The binder covers a surface of phosphoglycerate mutase from Propionibacteriales that runs from an exposed, partly hydrophobic helix, past a short proline-containing helix, into a pocket lined with aromatic and polar side chains. All structures and binding changes described here are computed predictions rather than measurements.

Target sequence: MLLHLIRHGQTDSNVNHLLDTAHPGAPLNWTGLGQAETLVQRLAGAEIEAVFSSDLVRAVQTATPLAAARGLEVVQDRRFREIPAGVEEMNPDWDRYTRMLLRWIEDMEHTIEGGESGNQVLARFDAGVAEIASVHRSAVIVSHGAMLGVWLTMRGGVDPSVVGRLDNTAVIVLDGHPGSGWEIISLAEL

Starting 66-residue minibinder: SSEERIRELRKLLEKLKRNGSGDLEAEIRELLKLMRESEEDPDASEEEKELIREVINVISPFFIKI

Backbone model:
């Protein structure tokens, strides 16, 4: 199946360097709204059977123009949420959050207070992808940079540096299936 | 020793600031090793701890977006 993974558009939390991870989250700013509109034409040639998103406001807003242009609904799913910052929520200092993600390279059970472990975030994202793959031959998931980064490195076989290239509304296209693995077809607009 | 780790952290920082190091995974693993050694050393200096924070701040944009 073809899976289109999209990082949400820009928010003021992105501009202000805040660990904005909890529901409902900040909405798209005016730049982010423009970025979301660009997805309509950027994906015009793609076959898309369904549009899914995290239930965070910024992800739903990012998915909305594309879904509307295709006559599809945005199917919200909390399993596609950002990796929670826990006690670090809205912190402009990412030291602890970065250390948590680095520790997952050697210990996927590590967590910070109020957060999730690496195994927990992968399990929920995997479950969402498996359900989509069981029904659809092509789909979109609008999610978040850290969540997509972890999932891509652990399931897509990519180097961590690929995540640093995931700009707001970046699109990554995979071909494959949960059981057989994934091949990166496109890192468009990186 | 703290002094040895400071030297390695400075080398790592220089690599990361060059932009275009071809081996981010190896750099991350080296940072993790140095962080663990620092945590296990009761005599780890404040200079070392500040340098670790600096390396973390420099490396984070290479693999974290929110």
């Amino acid at each position: 199946m073809l899976l289109h993974l999209i990082r949400h558009g820009q928010t003021d939390s992105n501009v202000n360097h805040l660990l904005d991870t909890a529901h409902p989250g900040a909405p798209l700013n005016w730049t982010g709204l423009g970025q979301a509109e660009t997805l309509v034409q950027r994906l015009a040639g793609a076959e898309i059977e369904a549009v899914f998103s995290s239930d965070l406001v910024r992800a739903v807003q990012t998915a909305t123009p594309l879904a509307a242009a295709r006559g599809l609904e945005v199917v919200q799913d909390r399993r596609f949420r950002e990796i929670p910052a826990g006690v670090e929520e809205m912190n402009p200092d990412w030291d602890r959050y970065t250390r948590m993600l680095l520790r997952w390279i050697e210990d996927m059970e590590h967590t910070i207070e109020g957060g999730e472990s690496g195994n927990q975030v992968l399990a929920r994202f995997d479950a969402g992808v498996a359900e989509i793959a069981s029904v659809h031959r092509s789909a979109v998931i609008v999610s978040h940079g850290a969540m997509l980064g972890v999932w891509l490195t652990m399931r897509g076989g990519v180097d961590p540096s690929v995540v640093g290239r995931l700009d707001n509304t970046a699109v990554i296209v995979l071909d494959g299936h949960p059981g057989s693995g994934w091949e990166i077809i496109s890192l468009a607009e990186l | 020793s703290s002094e040895e780790r400071i030297r390695e952290l400075r080398k790592l920082l220089e690599k990361l600031k060059r932009n275009g190091s071809g081996d981010l995974e190896a750099e991350i693993r080296e940072l993790l090793k140095l962080m663990r050694e620092s945590e296990e050393d009761p005599d780890a200096s404040e200079e070392e701890k500040e340098l670790i924070r600096e390396v973390i701040n420099v490396i984070s944009p290479f693999f974290i977006k929110i």

Initially, Ile28, Leu32 and Phe63 on the binder's second and third helices gather around target Leu102, while its tail, Ile64 to Ile66, reaches into the pocket. Each variant is made from and compared with the template, the best design so far.

For the binder carrying I28W and R53V, predicted association is disfavored relative to the template. Ile28 rests against target Leu102 and Pro160, whereas Trp28 only grazes Thr98 and Leu102, and binder Leu24 loses target Pro160 and Ser161. Val53 keeps the arginine's contact with target Asp95. The bulky indole may displace helix 2, although neither replacement is isolated.

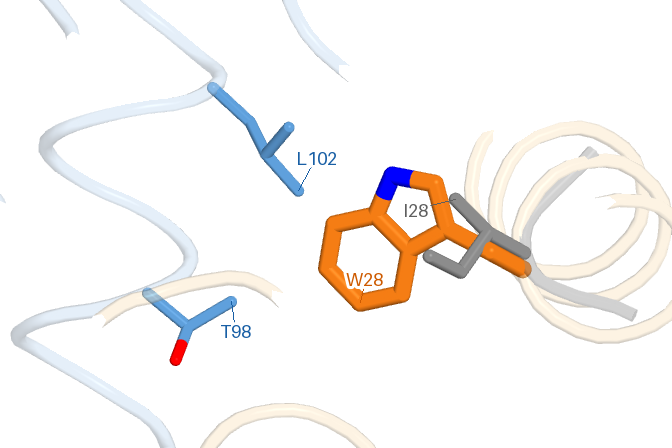
I28W near target Thr98 and Leu102, with the old binder overlaid on the new pose (old side chain gray, new orange, target residues blue). The close-ups each come from a single predicted structure, whose polar contacts are dashed; some don't hold up in repeat predictions, and the text doesn't count them.

I28W with S60N renders the binder far less potent in the prediction. Here Trp28 retains target Leu102 and Pro160, while Asn60 on helix 3 meets target Trp94 and hydrogen-bonds to Thr98, which the serine simply touched. Binder Phe62 loses its backbone hydrogen bond to target Gly164, but the contacts do not readily explain so large a decline.

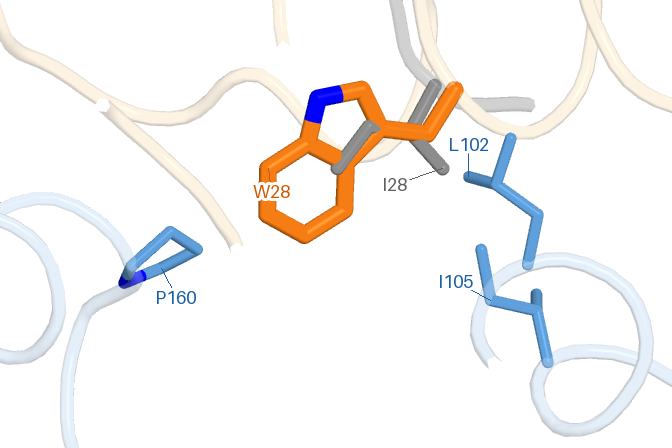
I28W beside target Leu102, Ile105 and Pro160.

The F62Y variant is predicted to bind about as strongly as the template, which is kept. Either helix 3 residue bonds to target Gly164 through its backbone, an interaction that has no need of the added hydroxyl.

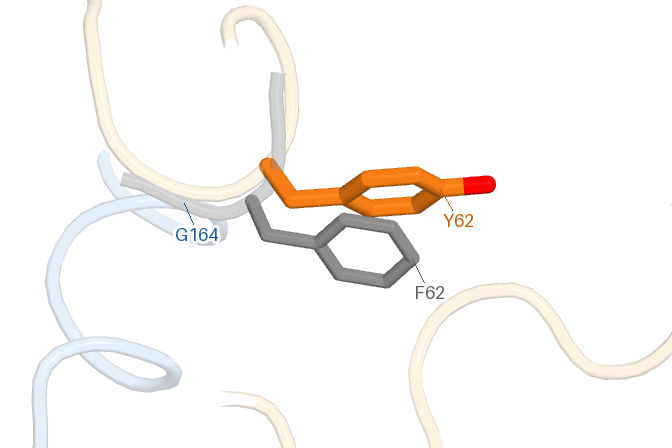
F62Y beside target Gly164.

With L32N and F63Y, the binder is expected to grip the target better. Asn32 trades the leucine's hydrophobic contacts with target Leu102 and Ile105 for a hydrogen bond to the Leu102 backbone. Tyr63 keeps target Leu102 and Pro160, adds Leu101 and Ile105, and bonds to the Leu101 backbone. The backbones of binder Leu24 and Glu25 also engage target Asp159. Both new side chains plausibly satisfy exposed backbone groups on the target helix, and the pair is carried forward as the template.

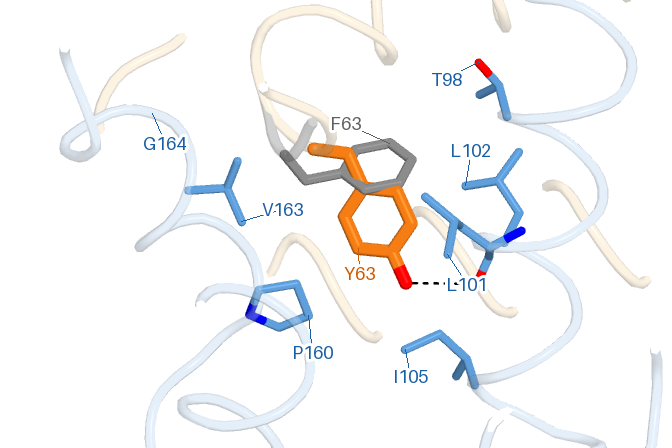
F63Y among target Leu101, Leu102, Ile105 and Pro160.

For the binder carrying I66L, modelled association is on par with the template, so Ile66 stays. Both terminal residues make backbone hydrogen bonds to target Arg7, His8 and Asn14 and nestle among Leu19, Thr21, Glu82, Trp94 and Tyr97. The pocket apparently accepts either isomer.

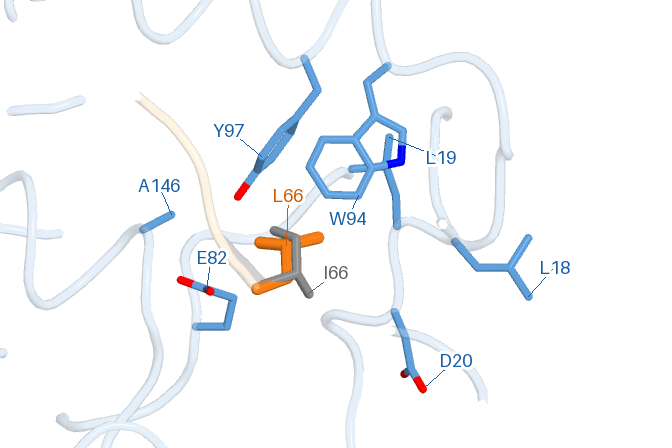
I66L among target Leu19, Glu82, Trp94 and Tyr97.

I56V leaves predicted potency essentially unchanged and is not adopted. The smaller helix 3 side chain preserves the contacts with target Thr98 and Arg99 and adds Asp95, suggesting that the isoleucine's extra carbon contributes little.

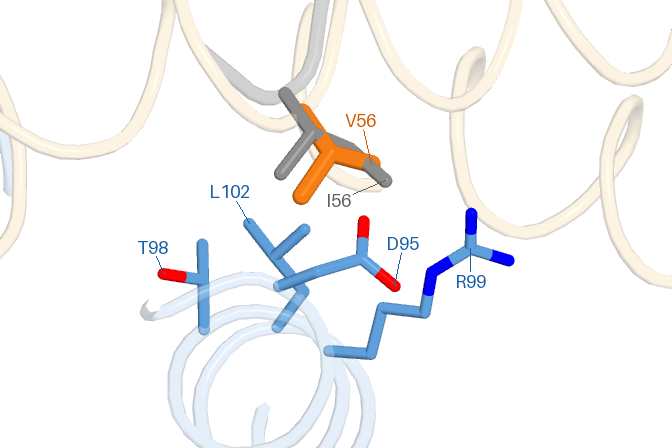
I56V near target Asp95, Thr98 and Arg99.

The variant with D23E and K65G is computed to bind far less strongly than the template. Lys65 lies against target Arg7 and Val163 and forms a salt bridge with Asp167; glycine offers only backbone bonds to Gly145 and Ala146. Binder loop residue 23, previously near the like charge of target Asp159, now just brushes it. A stripped, more flexible tail is a plausible cause, though the replacements are not separated.

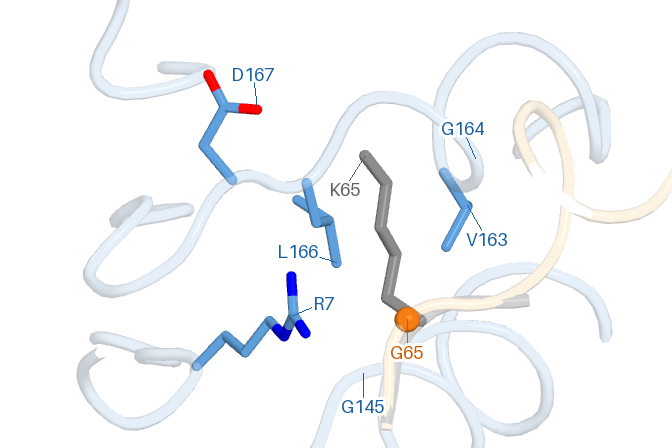
K65G near target Arg7, Gly145, Val163 and Asp167.

With I66Y, the modelled grip is far worse. Tyr66 touches target His17 and Trp94 but gives up the isoleucine's other pocket contacts, including the backbone bonds to Arg7, His8 and Asn14. Helix 2 also loses its bonds to target Asp159. The ring is probably too large to seat in the pocket.

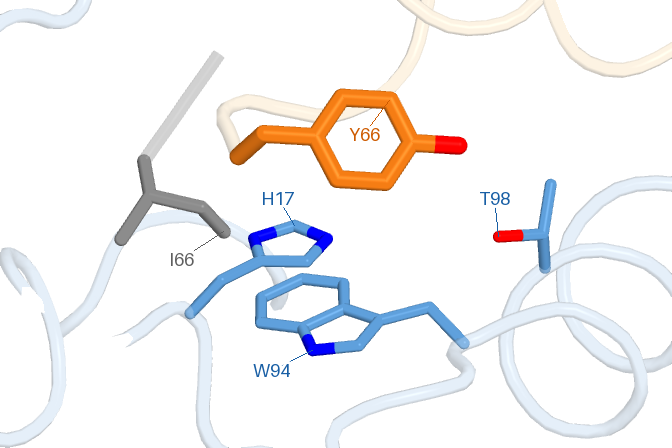
I66Y near target His17, Trp94 and Thr98, with the old binder overlaid on the new pose.

For the binder carrying N32L and I66L, computed association is disfavored relative to the template. Leu66 preserves the pocket contacts. Leu32 touches target Leu102, Ile105 and Glu106, but its side chain cannot hydrogen-bond to the Leu102 backbone, and the helix 2 bonds to target Asp159 disappear. Because I66L alone is neutral, the loss of Asn32 is the likelier cause.

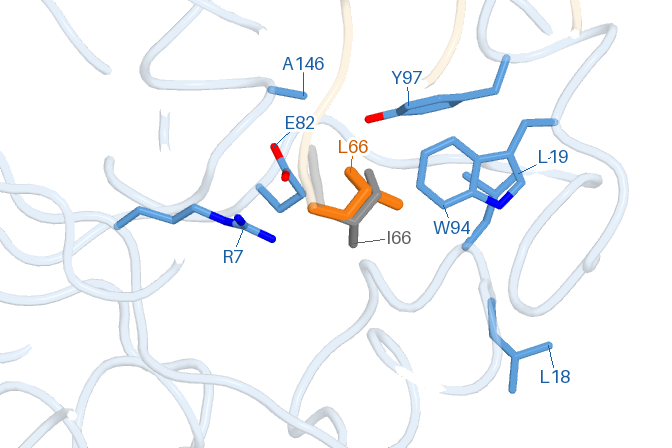
I66L among target Arg7, Leu19, Trp94 and Tyr97.

E25I with I66K is predicted to render the binder far less potent. Ile25 on helix 2 keeps target Pro160 and gains Ile105, but loses the backbone bond to Asp159. Lys66 only skims target Arg7, Asn14 and Trp94, without the isoleucine's anchoring bonds. The cost of burying a charge may keep it out of the pocket, although its share of the decline is uncertain.

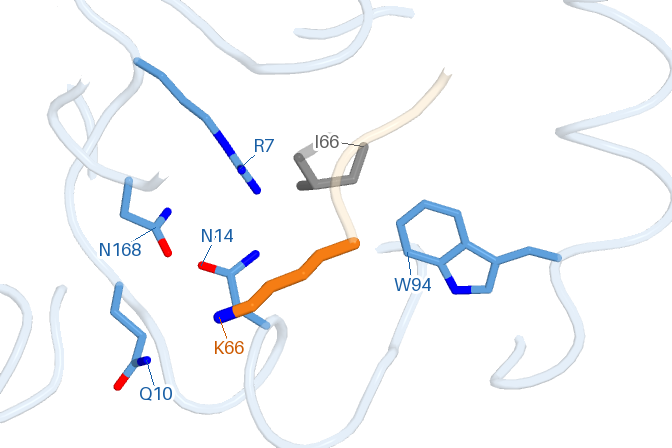
I66K near target Arg7, Asn14 and Trp94, with the old binder overlaid on the new pose.

In the model, the variant with I28R and I66V binds far less strongly than the template. Arg28 keeps target Leu102 and Pro160 but loses Ile105. Val66 retains the backbone bonds yet no longer reaches target Leu19 or Thr21. A charge on the hydrophobic patch, an underfilled pocket or both could be responsible.

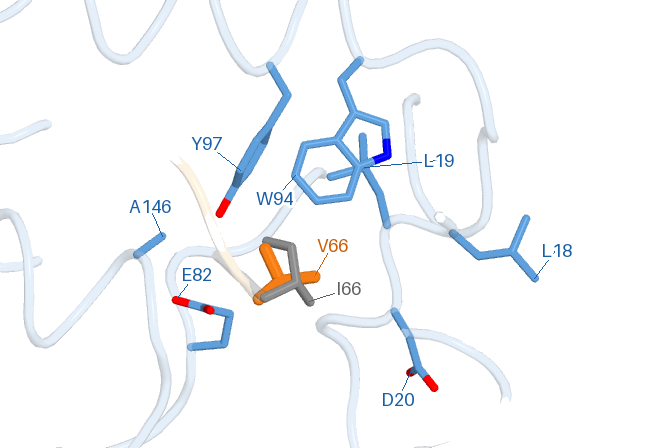
I66V among target Leu19, Glu82, Trp94 and Tyr97.

With L31Y and K65Y, the binder is expected to grip far worse. On helix 2, Tyr31 settles against target Leu102, which the leucine hardly reached. Tyr65 keeps target Arg7 and the Ala146 backbone bond but forfeits Val163 and the Asp167 salt bridge, and helix 2 loses its bonds to target Asp159. Removing the lysine's charge may matter, but Tyr31 could also contribute.

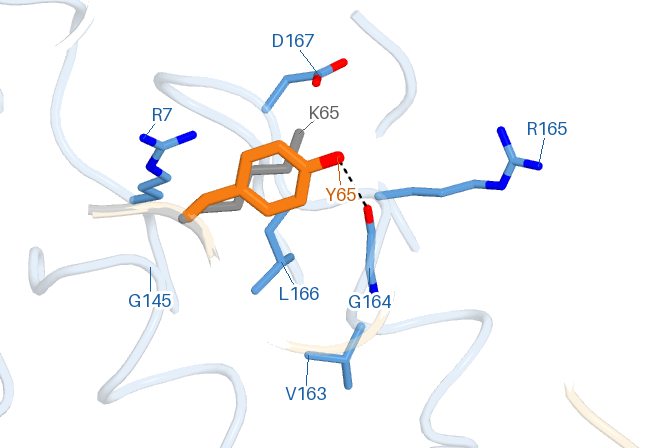
K65Y near target Arg7, Gly164 and Asp167.

For the binder carrying N32K, predicted association is strongly disfavored. The asparagine's bond to the target Leu102 backbone vanishes, and Lys32 finds no lasting partner. Binder Leu24 also loses target Asp159 and Pro160, suggesting that the short amide helps position helix 2 in a way the long, charged chain cannot.

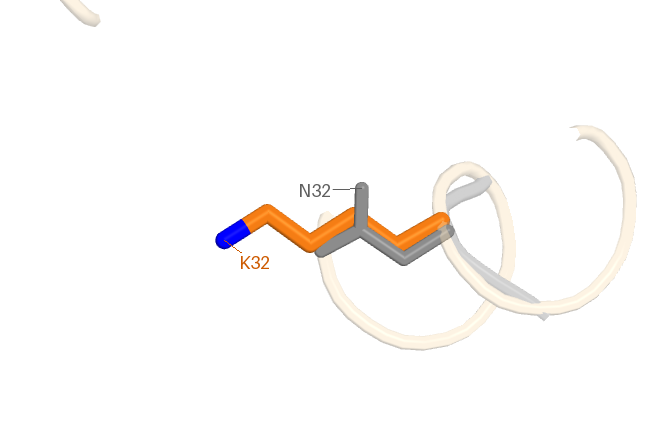
N32K with the old binder overlaid on the new pose and no target residue close enough to draw.

Y63W with K65F renders the modelled binder far less potent. Trp63 still touches target Leu101 but loses the tyrosine's hydrogen bond and its contacts with Leu102, Ile105 and Pro160. Phe65 keeps target Arg7 and Ala146 but cannot form the salt bridge with Asp167. Either loss could account for the result.

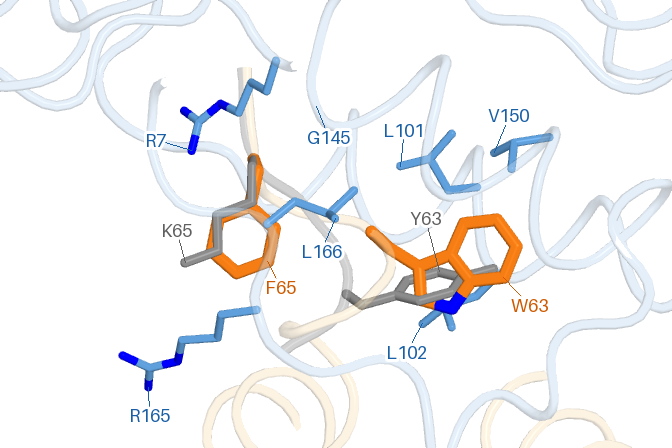
K65F and Y63W near target Arg7, Leu101 and Leu102.

The P61R variant is predicted to bind more strongly than the template and takes its place. Pro61 on helix 3 has no stable target contact, whereas arginine reaches target His17. Nearby, binder Ile56, Ile59 and Ser60 gain target Asp95, Thr98 and Trp94, respectively, although binder Arg29 loses a salt bridge to target Glu106. Besides adding reach, replacing proline may let the helix sit more regularly against the target.

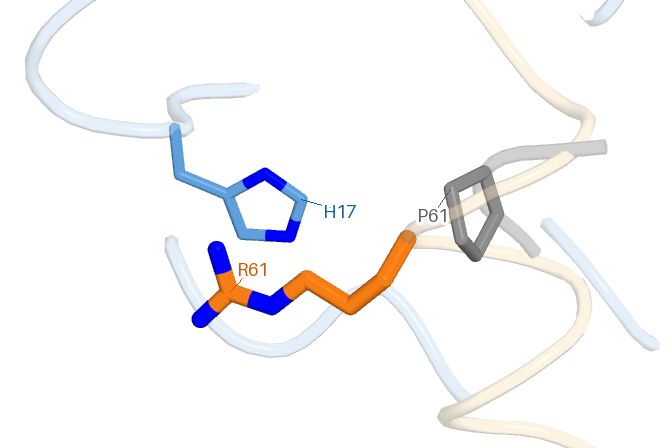
P61R beside target His17.

With S60G, the computed grip is about the same, and the template keeps serine. Ser60 leans on target Trp94 and Thr98, which glycine scarcely meets, so these small contacts appear to add little.

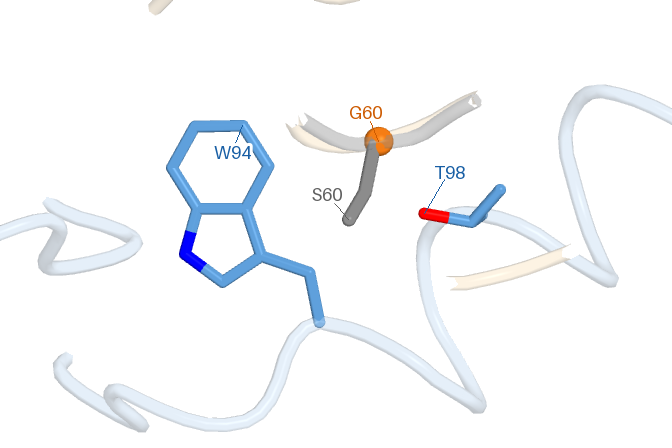
S60G near target Trp94 and Thr98.

For the binder carrying G22A, expected association is on par with the template, which is retained. Gly22 lies in a loop at the fringe of target Asp159 and Ser161, and alanine only grazes Asp159. A new backbone bond from binder Ser21 to target Ser161 brings no evident benefit.

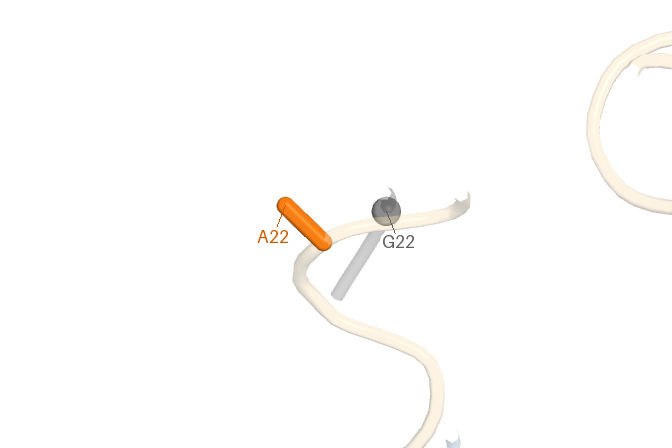
G22A, with no target residue close enough to draw.

E25L with I66L renders the binder neither more nor less potent in the prediction, and the pair is not adopted. Leu25 keeps the glutamate's backbone bond to target Asp159 and its contact with Pro160 while adding Ile105. Leu66 again reproduces the isoleucine's pocket contacts.

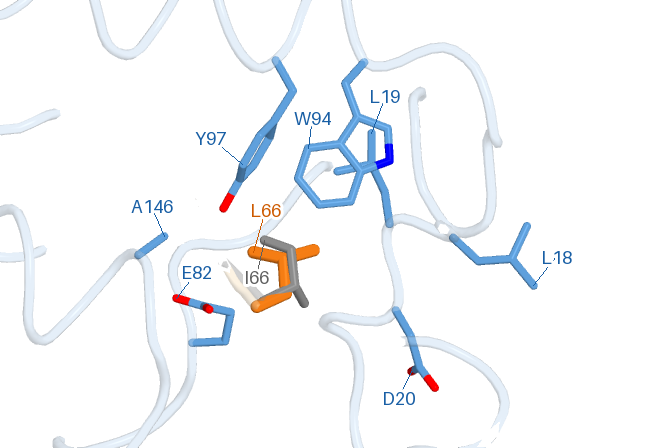
I66L among target Leu19, Glu82, Trp94 and Tyr97.

The best design overall carries L32N, F63Y and P61R and is predicted to bind far more strongly than the starting design.

Final sequence: SSEERIRELRKLLEKLKRNGSGDLEAEIRELNKLMRESEEDPDASEEEKELIREVINVISRFYIKI

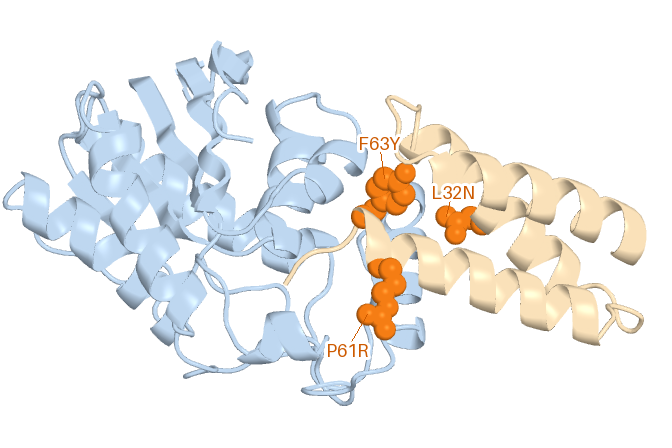
The final complex, with the target pale blue, the binder pale orange and the side chains from L32N, F63Y and P61R as orange spheres.

Against this target, the predictions favor a tail anchored in the pocket. Binder position 66 is best filled by isoleucine or leucine, with its backbone bonded to target Arg7, His8 and Asn14, while binder Ile64 covers target Trp94, Thr98 and Leu101. Lysine appears preferable at 65, although it is only ever replaced alongside another residue.

On the binder's helices, they favor isoleucine at 28 against target Leu102, asparagine at 32 bonded to that residue's backbone, and backbone bonds from 24 and 25 to target Asp159. Arginine is preferred to proline at 61. Tyrosine at 63 is supported only together with Asn32, and in the final model it contacts target Ser161 instead of its earlier partners. Positions 22, 56, 60 and 62 tolerate the modest changes tried. The predictions argue against tyrosine at 66 and lysine or probably leucine at 32 and, from paired replacements only, against tryptophan or arginine at 28, tryptophan at 63, and lysine or valine at 66.